A nanobody against L-malyl-CoA/beta-methylmalyl-CoA lyase

The target was L-malyl-CoA/beta-methylmalyl-CoA lyase from unclassified Alphaproteobacteria, and the sequence used may represent just one domain of the enzyme. The binder was a 119-residue nanobody, numbered here sequentially along its chain rather than by an antibody convention. All structures and outcomes described were computed, and none was measured.

Target sequence: MSFFNVKQTKTRLNRSELAVPGSSPDFFEKAAKSNTDVIFLDLEDSVAPDDKEKARTNIIKALNEINFGNKVISVRINGLDTHYMYRDVVDILEQGGERLDLIMIPKVGTDKDVYAVDMLVTQIEDKIKKKKK

Starting nanobody: QVQLVESGGGLVQAGGSLRLSCGASGTFRHFALMGWYRQASGKQRELVASININGRKFYADSVKGRFTISRDNAKNTVYLQMNSLKPEDTAVYYCKALEIDGGDADTYWGQGTQVTVSS

Structure prediction before any mutation:
């Protein structure tokens, strides 16, 4: 879009989002009680490498245990250039995917990055549908 | 360039039904969340119901069991079926849509449609 995130409408746009590092689970309940429309749970830039696996566990727990109401819940996974990415997708979707609304890929460099994640998500969702019985 | 247009409001007797519609005009968008809010005279605007792109629904306690939200993703339209209406449901009903683009979340509101429930 030629105007870089510019929205043209008669109604004044209201940015309503809150980003929380996955390594800071004490803030998850506070985010859930806020008046924001979207919560971004981060595994990527705001989370130190040594904390990335714990952050994944924290987010999965939150997706299953915290009442986020009508908020849109997004998780930003680690990039395809890391060994964390496949576990971020598999574990979060299998263990928390019922509540999760969106997966965000950090700094998308090519359409191949989106394709790879979409293929993995599709396979996981197909498996979950087959296990329903 | 997104404009939300509500329709279906009006005057109805208590116990009656109305169906609200809200369509997005302009360039087609994939909204992460669409919903209905209402504002009675002298009151703050309150959430009535919402539905996200995955079909997850939310209802205020005051309308559970009486109102049903649904969504037609192909038409980018949200509906609110309001049954067993009460005078307390009288308000201006506003459509809301939420778009997520590149990590930004933008909110759009409709102009509102009046619902009046007579006793």
């Amino acid at each position: 879009m030629s105007f870089f995130n510019v929205k043209q409408t008669k109604t004044r746009l209201n940015r309503s989002e809150l980003a929380v590092p996955g390594s800071s689970p004490d803030f998850f309940e506070k985010a859930a009680k806020s008046n924001t429309d979207v919560i971004f749970l981060d595994l990527e830039d705001s989370v130190a490498p040594d904390d990335k696996e714990k952050a994944r566990t924290n987010i999965i727990k939150a997706l299953n245990e915290i009442n986020f109401g009508n908020k849109v819940i997004s998780v930003r996974i680690n990039g395809l250039d890391t060994h964390y990415m496949y576990r971020d997708v598999v574990d979060i979707l299998e263990q928390g995917g019922e509540r999760l609304d969106l997966i965000m890929i950090p700094k998308v460099g090519t359409d191949k990055d989106v394709y790879a994640v979409d293929m993995l998500v599709t396979q996981i969702e197909d498996k979950i549908k087959k296990k329903k019985k | 360039q997104v404009q939300l247009v509500e329709s279906g409001g009006g005057l109805v007797q208590a116990g009656g039904s109305l169906r609200l519609s809200c369509g997005a005009s302009g360039t087609f968008r994939h909204f992460a969340l669409m919903g209905w809010y209402r504002q009675a005279s002298g009151k703050q605007r309150e959430l009535v119901a919402s539905i996200n792109i995955n079909g997850r629904k939310f209802y205020a306690d005051s309308v559970k069991g009486r109102f049903t939200i649904s969504r037609d993703n192909a038409k980018n339209t949200v509906y609110l079926q309001m049954n067993s209406l009460k005078p307390e449901d009288t308000a201006v009903y506003y459509c809301k849509a939420l778009e997520i683009d590149g990590g930004d979340a933008d909110t759009y509101w409709g102009q509102g449609t009046q619902v009046t429930v007579s006793s």

The site combined nonpolar strand residues, including the target's V38, F40 and V72, with a polar border that included D37, N70 and D101 in loops and R99 in a helix. In the starting model, the nanobody's CDR1 rested against V72, its CDR2 lay along N70, R99 and D101, and its CDR3 stretched over V38 toward D37 and R15. Each round mutated the running best, initially this starting design, and was judged against it.

The first round tried G103I + Y108H, both in CDR3, and predicted affinity stayed about level. The binder's G103 had only grazed the target's E17, F40 and M104. Isoleucine rested against R12 and M104, but the binder's A105 lost its contact with V38, and position 108 made no lasting contact as either residue. The starting design was retained.

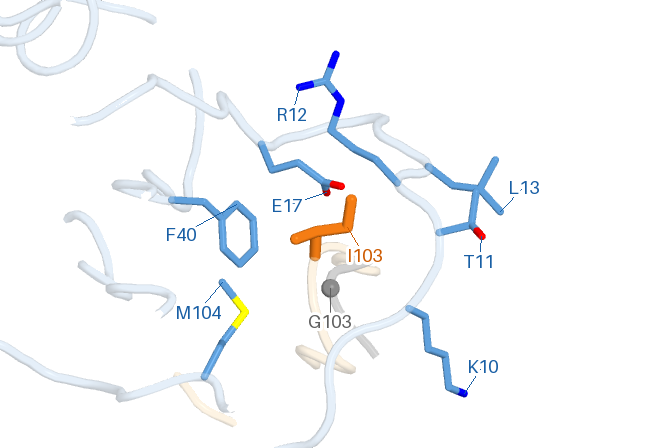
G103I near the target's R12, F40 and M104, with the old side chain in gray, the new one in orange and target residues in blue. Here and below, any dashes link polar atoms that lie close in one sampled model; the text counts only contacts that most of the models share.

Round two combined I100A + D101E in CDR3 and gave a poorer predicted binder. I100 had lain against the target's V38 and V72, whereas alanine only brushed the surface. The new glutamate formed a salt bridge with the target's K10, and the binder's R56 formed one with the target's D101. These gains may have failed to repay the lost nonpolar packing, although neither mutation was tested alone.

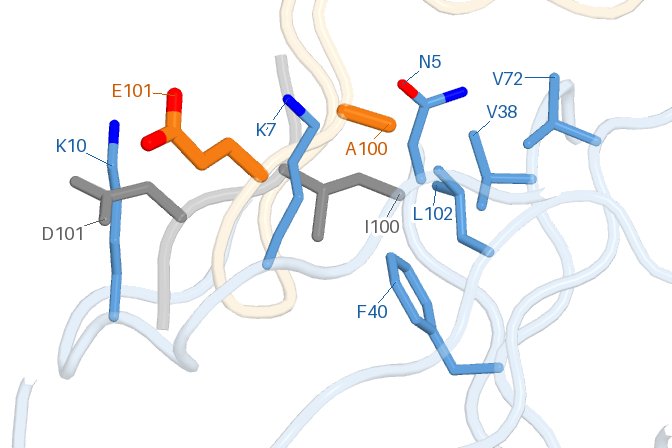
I100A + D101E, with the target's K10, V38, V72 and L102.

In round three, R56Y in CDR2 was predicted to be severely damaging. The arginine had leaned against the target's R99, an apparently awkward meeting of positive charges, yet with tyrosine the complex could not be modelled reliably. Arginines can stack on one another, and the target's acidic E98 and D101 nearby may have offset the repulsion, but the contacts did not establish a cause.

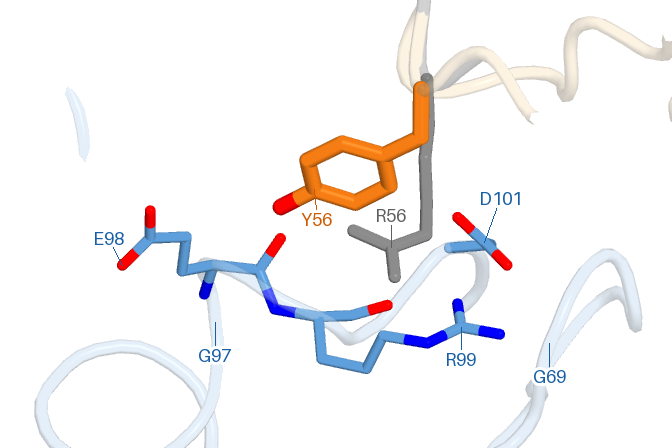
R56Y, laid onto the earlier design's pose, near the target's E98, R99 and D101.

Round four made the single mutation G103F, and predicted affinity rose. Where glycine had offered no side chain, the phenyl ring met the target's A19, F40, R76 and M104, although the binder's L98 and A105 drew away from V38. A large, flat ring probably filled this mostly nonpolar patch more fully than the isoleucine of round one, which had not engaged F40. This design became the running best.

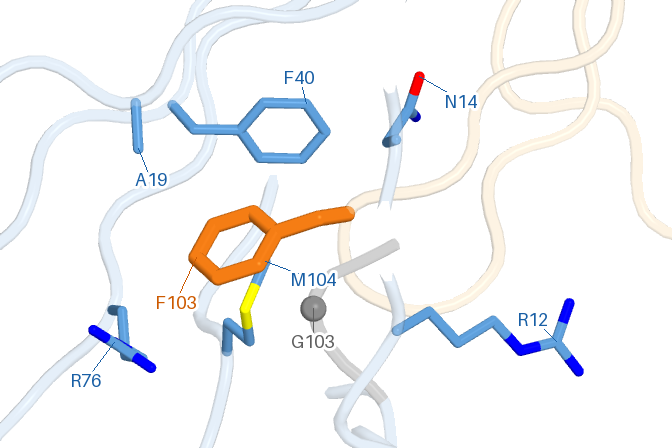
G103F among the target's A19, F40, R76 and M104.

L33R in CDR1, the mutation of round five, was predicted to be tolerated, with no clear gain. Leucine had touched only the target's V72. Arginine kept that contact and added a salt bridge to D37 and a hydrogen bond to the backbone of N70. CDR2 also gained hydrogen bonds, while the binder's F103 lost touch with A19. The new polar bonds may only have repaid the cost of shedding water, and the mutation was not kept.

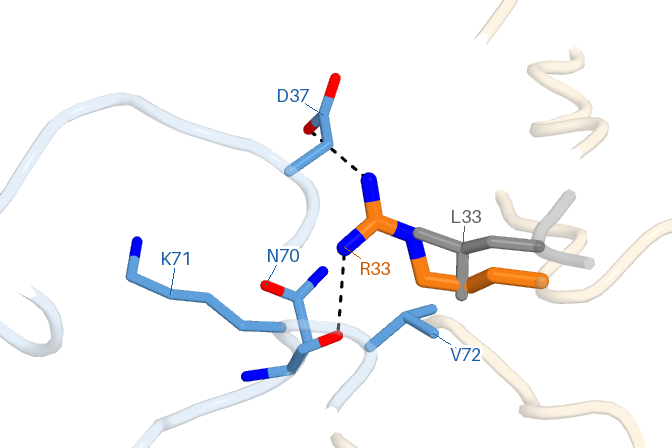
L33R beside the target's D37, N70 and V72.

Round six tested D104R in CDR3, which left predicted affinity essentially unchanged. In the running best, D104 formed a salt bridge with the target's R12. Arginine still lay against R12, now as a like charge. That a charge reversal cost so little suggested that this salt bridge contributed little, as is common for pairs exposed to solvent.

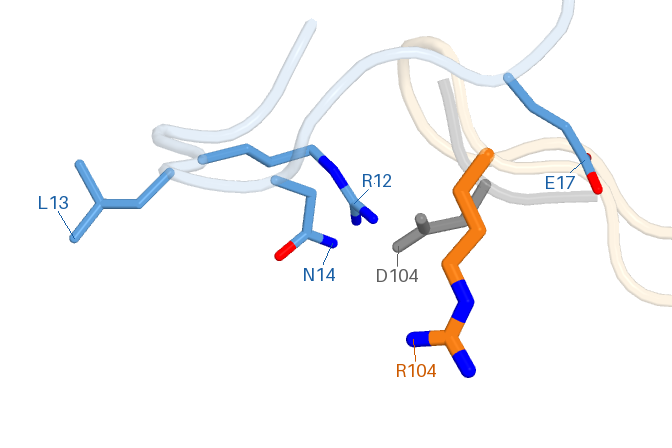
D104R near the target's R12 and E17.

Round seven joined the two as L33R + D104R, and the result was again computed to be neutral. The binder shifted on the target. R33 reached D37 and V72 and bonded to both the side chain and backbone of N70, while R104 had no persistent partner. The running best remained the design carrying G103F alone.

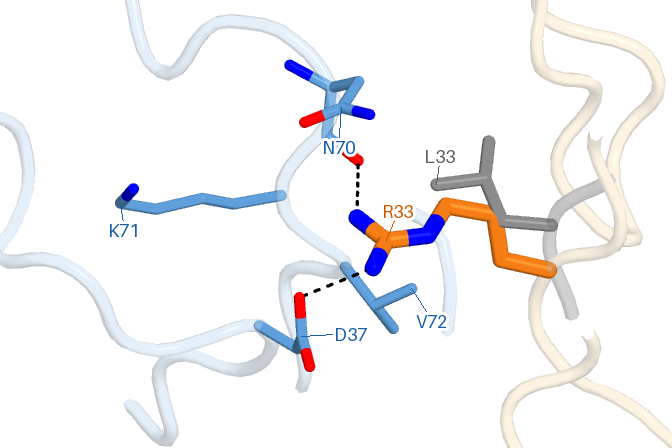
L33R in the double mutant, with the target's D37, N70 and V72.

With K96V at the base of CDR3 in round eight, predicted affinity fell steeply. The lysine had formed a salt bridge with the target's D37, and the short, uncharged valine made no consistent contact. The binder's L98 regained V38, which did not compensate. Unlike the pairing at position 104, this one appeared to matter, perhaps because D37 was otherwise left beneath the binder without a countercharge.

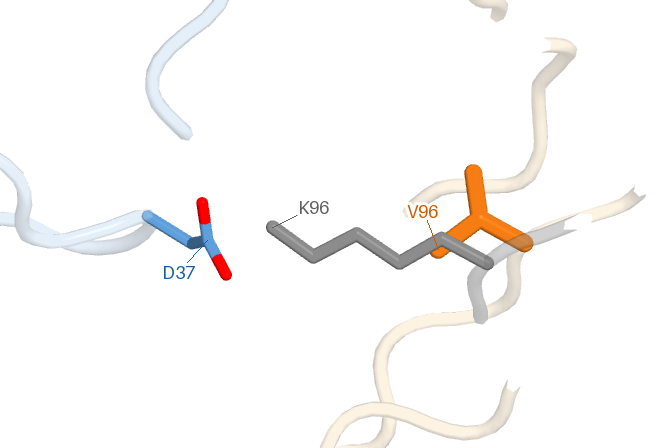
K96V and the target's D37.

Round nine introduced F58M + F103V, in CDR2 and CDR3, and the variant underperformed in silico. Methionine preserved the contact of F58 with the target's N70 and added G69. Valine kept F40 and M104 but exchanged A19 and R76 for R12 and L18. The result fitted a preference for a large ring at position 103, though the loss of the ring at 58 could also have been responsible.

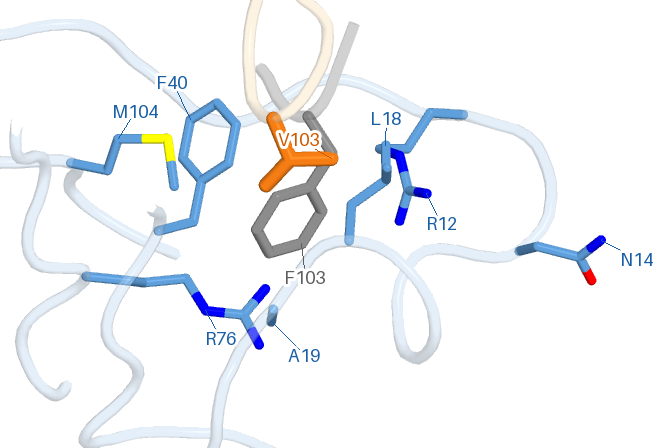
F103V with the target's L18, A19, F40, R76 and M104.

In round ten, L33R + A105E was computed to be favorable. R33 again paired with the target's D37, lay against V72 and hydrogen-bonded to N70, which the binder's S50 also engaged. In CDR3, glutamate settled against V38, which alanine had scarcely reached, but brought its negative charge close to D37. Since L33R alone had been neutral, A105E appeared to supply the difference, either by itself or together with the arginine. The nearby positive charges of the binder's R33 and K96 may have made the extra acid acceptable. Both mutations entered the running best.

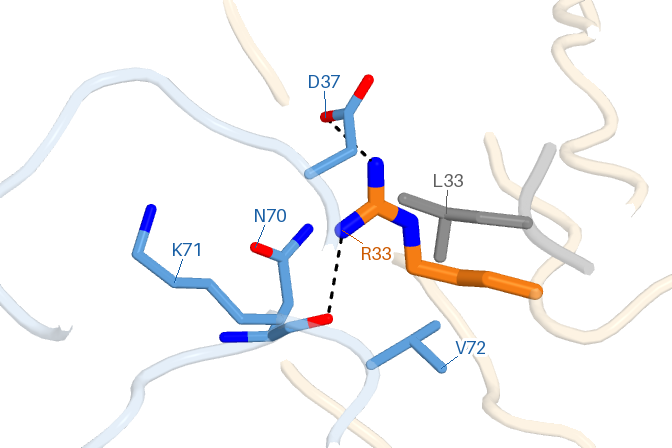
L33R, made together with A105E, beside the target's D37, N70 and V72.

Round eleven tried N52K in CDR2, and the variant was a comparable predicted binder. Asparagine had hydrogen-bonded to the target's D101 and the backbone of K71. Lysine kept the backbone bond, made a salt bridge with D101 and touched V72, but also approached the positive R99. The binder's R56 gained polar contacts while R33 and N54 lost some. Gains and losses seemed to cancel, and asparagine stayed.

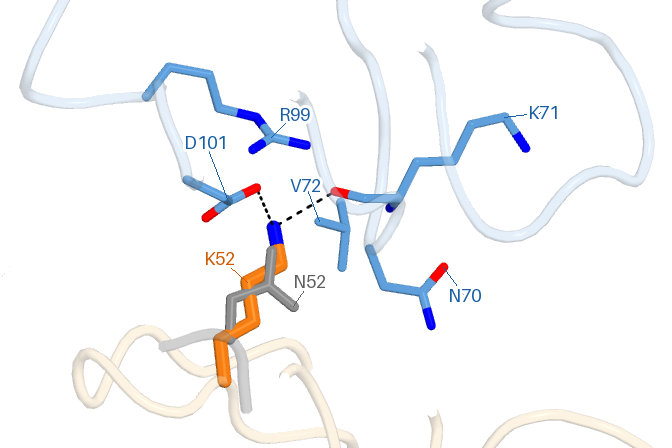
N52K among the target's K71, V72, R99 and D101.

N52R + I53V followed in round twelve, with no appreciable change in predicted affinity. Arginine likewise paired with the target's D101 at the price of nearing R99, and it bonded to N70 and the backbone of K71. The binder's I53 had been only marginally in contact, and valine made no stable contact. Meanwhile R33 lost its bond to the N70 side chain and N54 its bond to D101, so the arginine seemed largely to take over its neighbors' partners. Neither mutation was adopted.

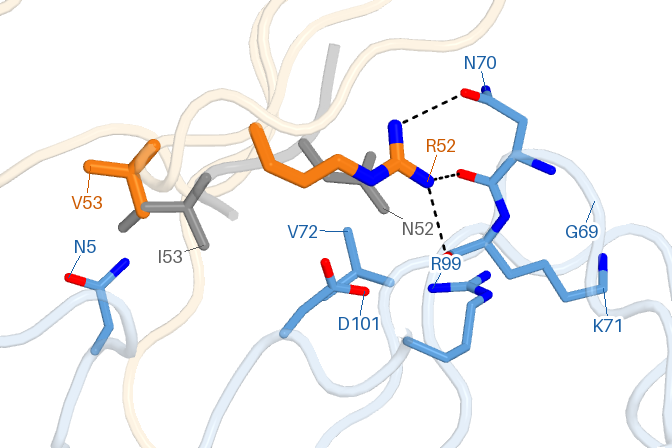
N52R + I53V near the target's N70, K71, R99 and D101.

Round thirteen made L98K + D104S in CDR3, a pair computed to be highly unfavorable. L98 had rested against the target's D37 and V72, and D104 had formed salt bridges with K10 and R12. The variant yielded no dependable pose. Given the earlier tolerance of D104R, placing a charge beside the nonpolar V72 was the likelier cause, but this remained an inference.

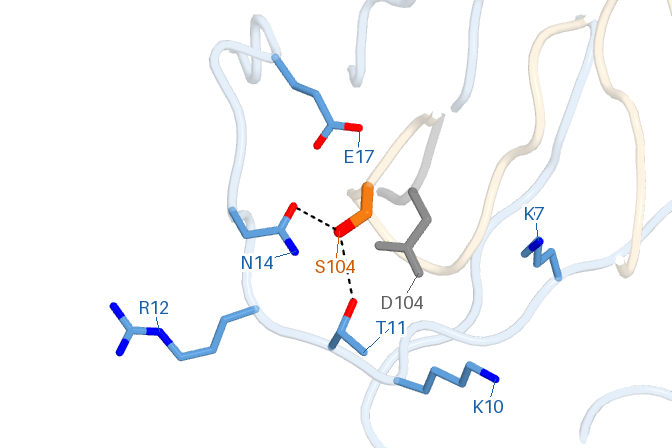
D104S near the target's K10, R12 and E17.

Round fourteen tested L98I + E105L and produced a much poorer predicted binder. It replaced the leucine lying against the target's D37 and V72 and the glutamate lying against V38, and again the binder could not be placed with confidence. Isoleucine branches closer to the backbone than leucine and might have disturbed the loop, or removing the glutamate might have undone the gain of round ten. The two effects could not be separated.

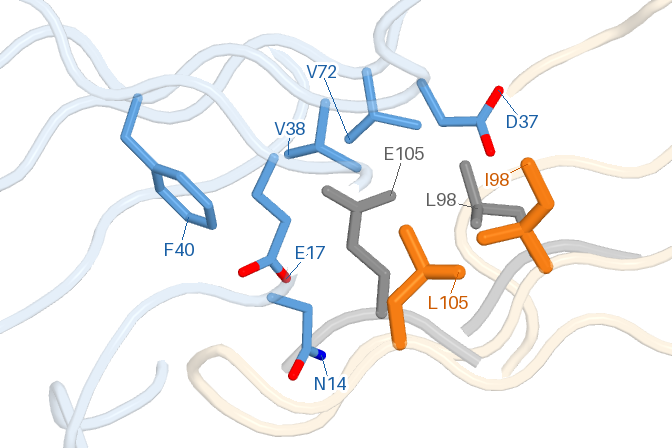
L98I + E105L with the target's D37, V38 and V72.

In round fifteen, I100V + T107H in CDR3 outperformed the running best in silico. I100 had touched the target's V38, F40, V72 and L102, and the smaller valine retained F40 and L102. Histidine lay against D37, which threonine had only skimmed, while the binder's L98 withdrew from that residue. Better coverage of D37 or an easier fit at position 100 might have helped, but neither mutation was isolated. Both were carried forward.

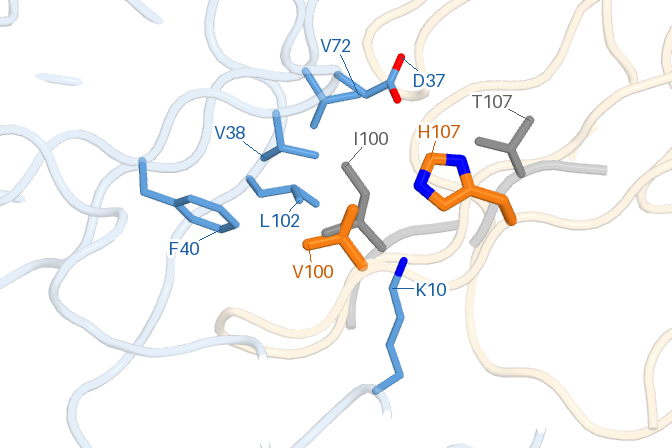
I100V + T107H with the target's D37, V38, F40 and L102.

Round sixteen applied N54L + E99Q, in CDR2 and CDR3, and predicted affinity fell. N54 had hydrogen-bonded to the target's D101 and to the backbone of E98, R99 and L100. Leucine, whose side chain cannot form such bonds, touched F4 instead, and the binder's R33, N52 and I53 also lost contacts. Binder position 99 stayed clear of the target before and after, so the loss of the asparagine's network was the more plausible explanation.

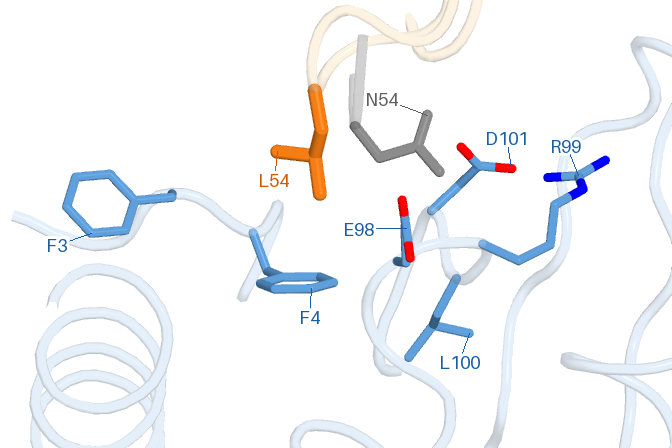
N54L near the target's F4, E98, R99, L100 and D101.

The best design overall was that of round fifteen, carrying L33R + I100V + G103F + A105E + T107H. It was a far better predicted binder than the starting nanobody, and its interface was modelled with confidence.

Final nanobody: QVQLVESGGGLVQAGGSLRLSCGASGTFRHFARMGWYRQASGKQRELVASININGRKFYADSVKGRFTISRDNAKNTVYLQMNSLKPEDTAVYYCKALEVDGFDEDHYWGQGTQVTVSS

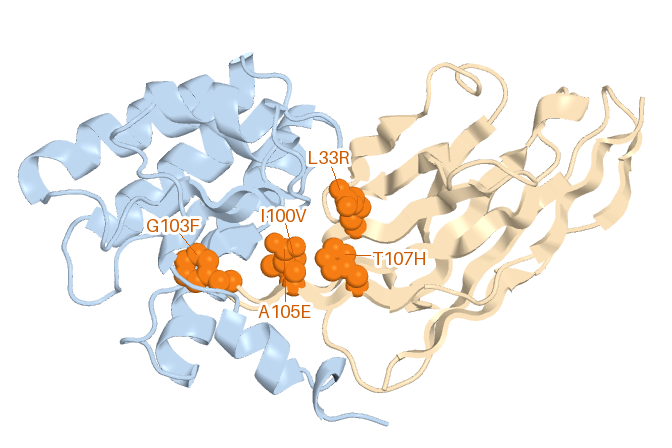
The whole final complex, with the target in pale blue, the binder in pale orange and side chains that differ from the start as orange spheres.

For this target, the predictions favored nonpolar coverage of the strands surrounded by well-matched polar contacts. The clearest preference was for a large aromatic side chain at binder position 103, against the target's A19, F40 and M104. Beside it they favored a branched aliphatic residue at 100, over F40 and L102. Around the target's D37, V38 and N70, they favored R33 together with E105, and H107 in the company of V100. Along the target's loop ending at D101, they favored hydrogen-bonding side chains, with asparagine at 54 and asparagine, lysine or arginine at 52.

The predictions also argued for keeping the binder's R56, despite its like-charged neighbor, and for keeping K96 and, less certainly, L98, although those two were not among the final model's persistent contacts. The changes to avoid were tyrosine at 56 and valine at 96 and, on the evidence of paired mutations, alanine at 100, valine at 103, leucine at 54 and replacement of L98. An added salt bridge alone was no assurance of higher predicted affinity.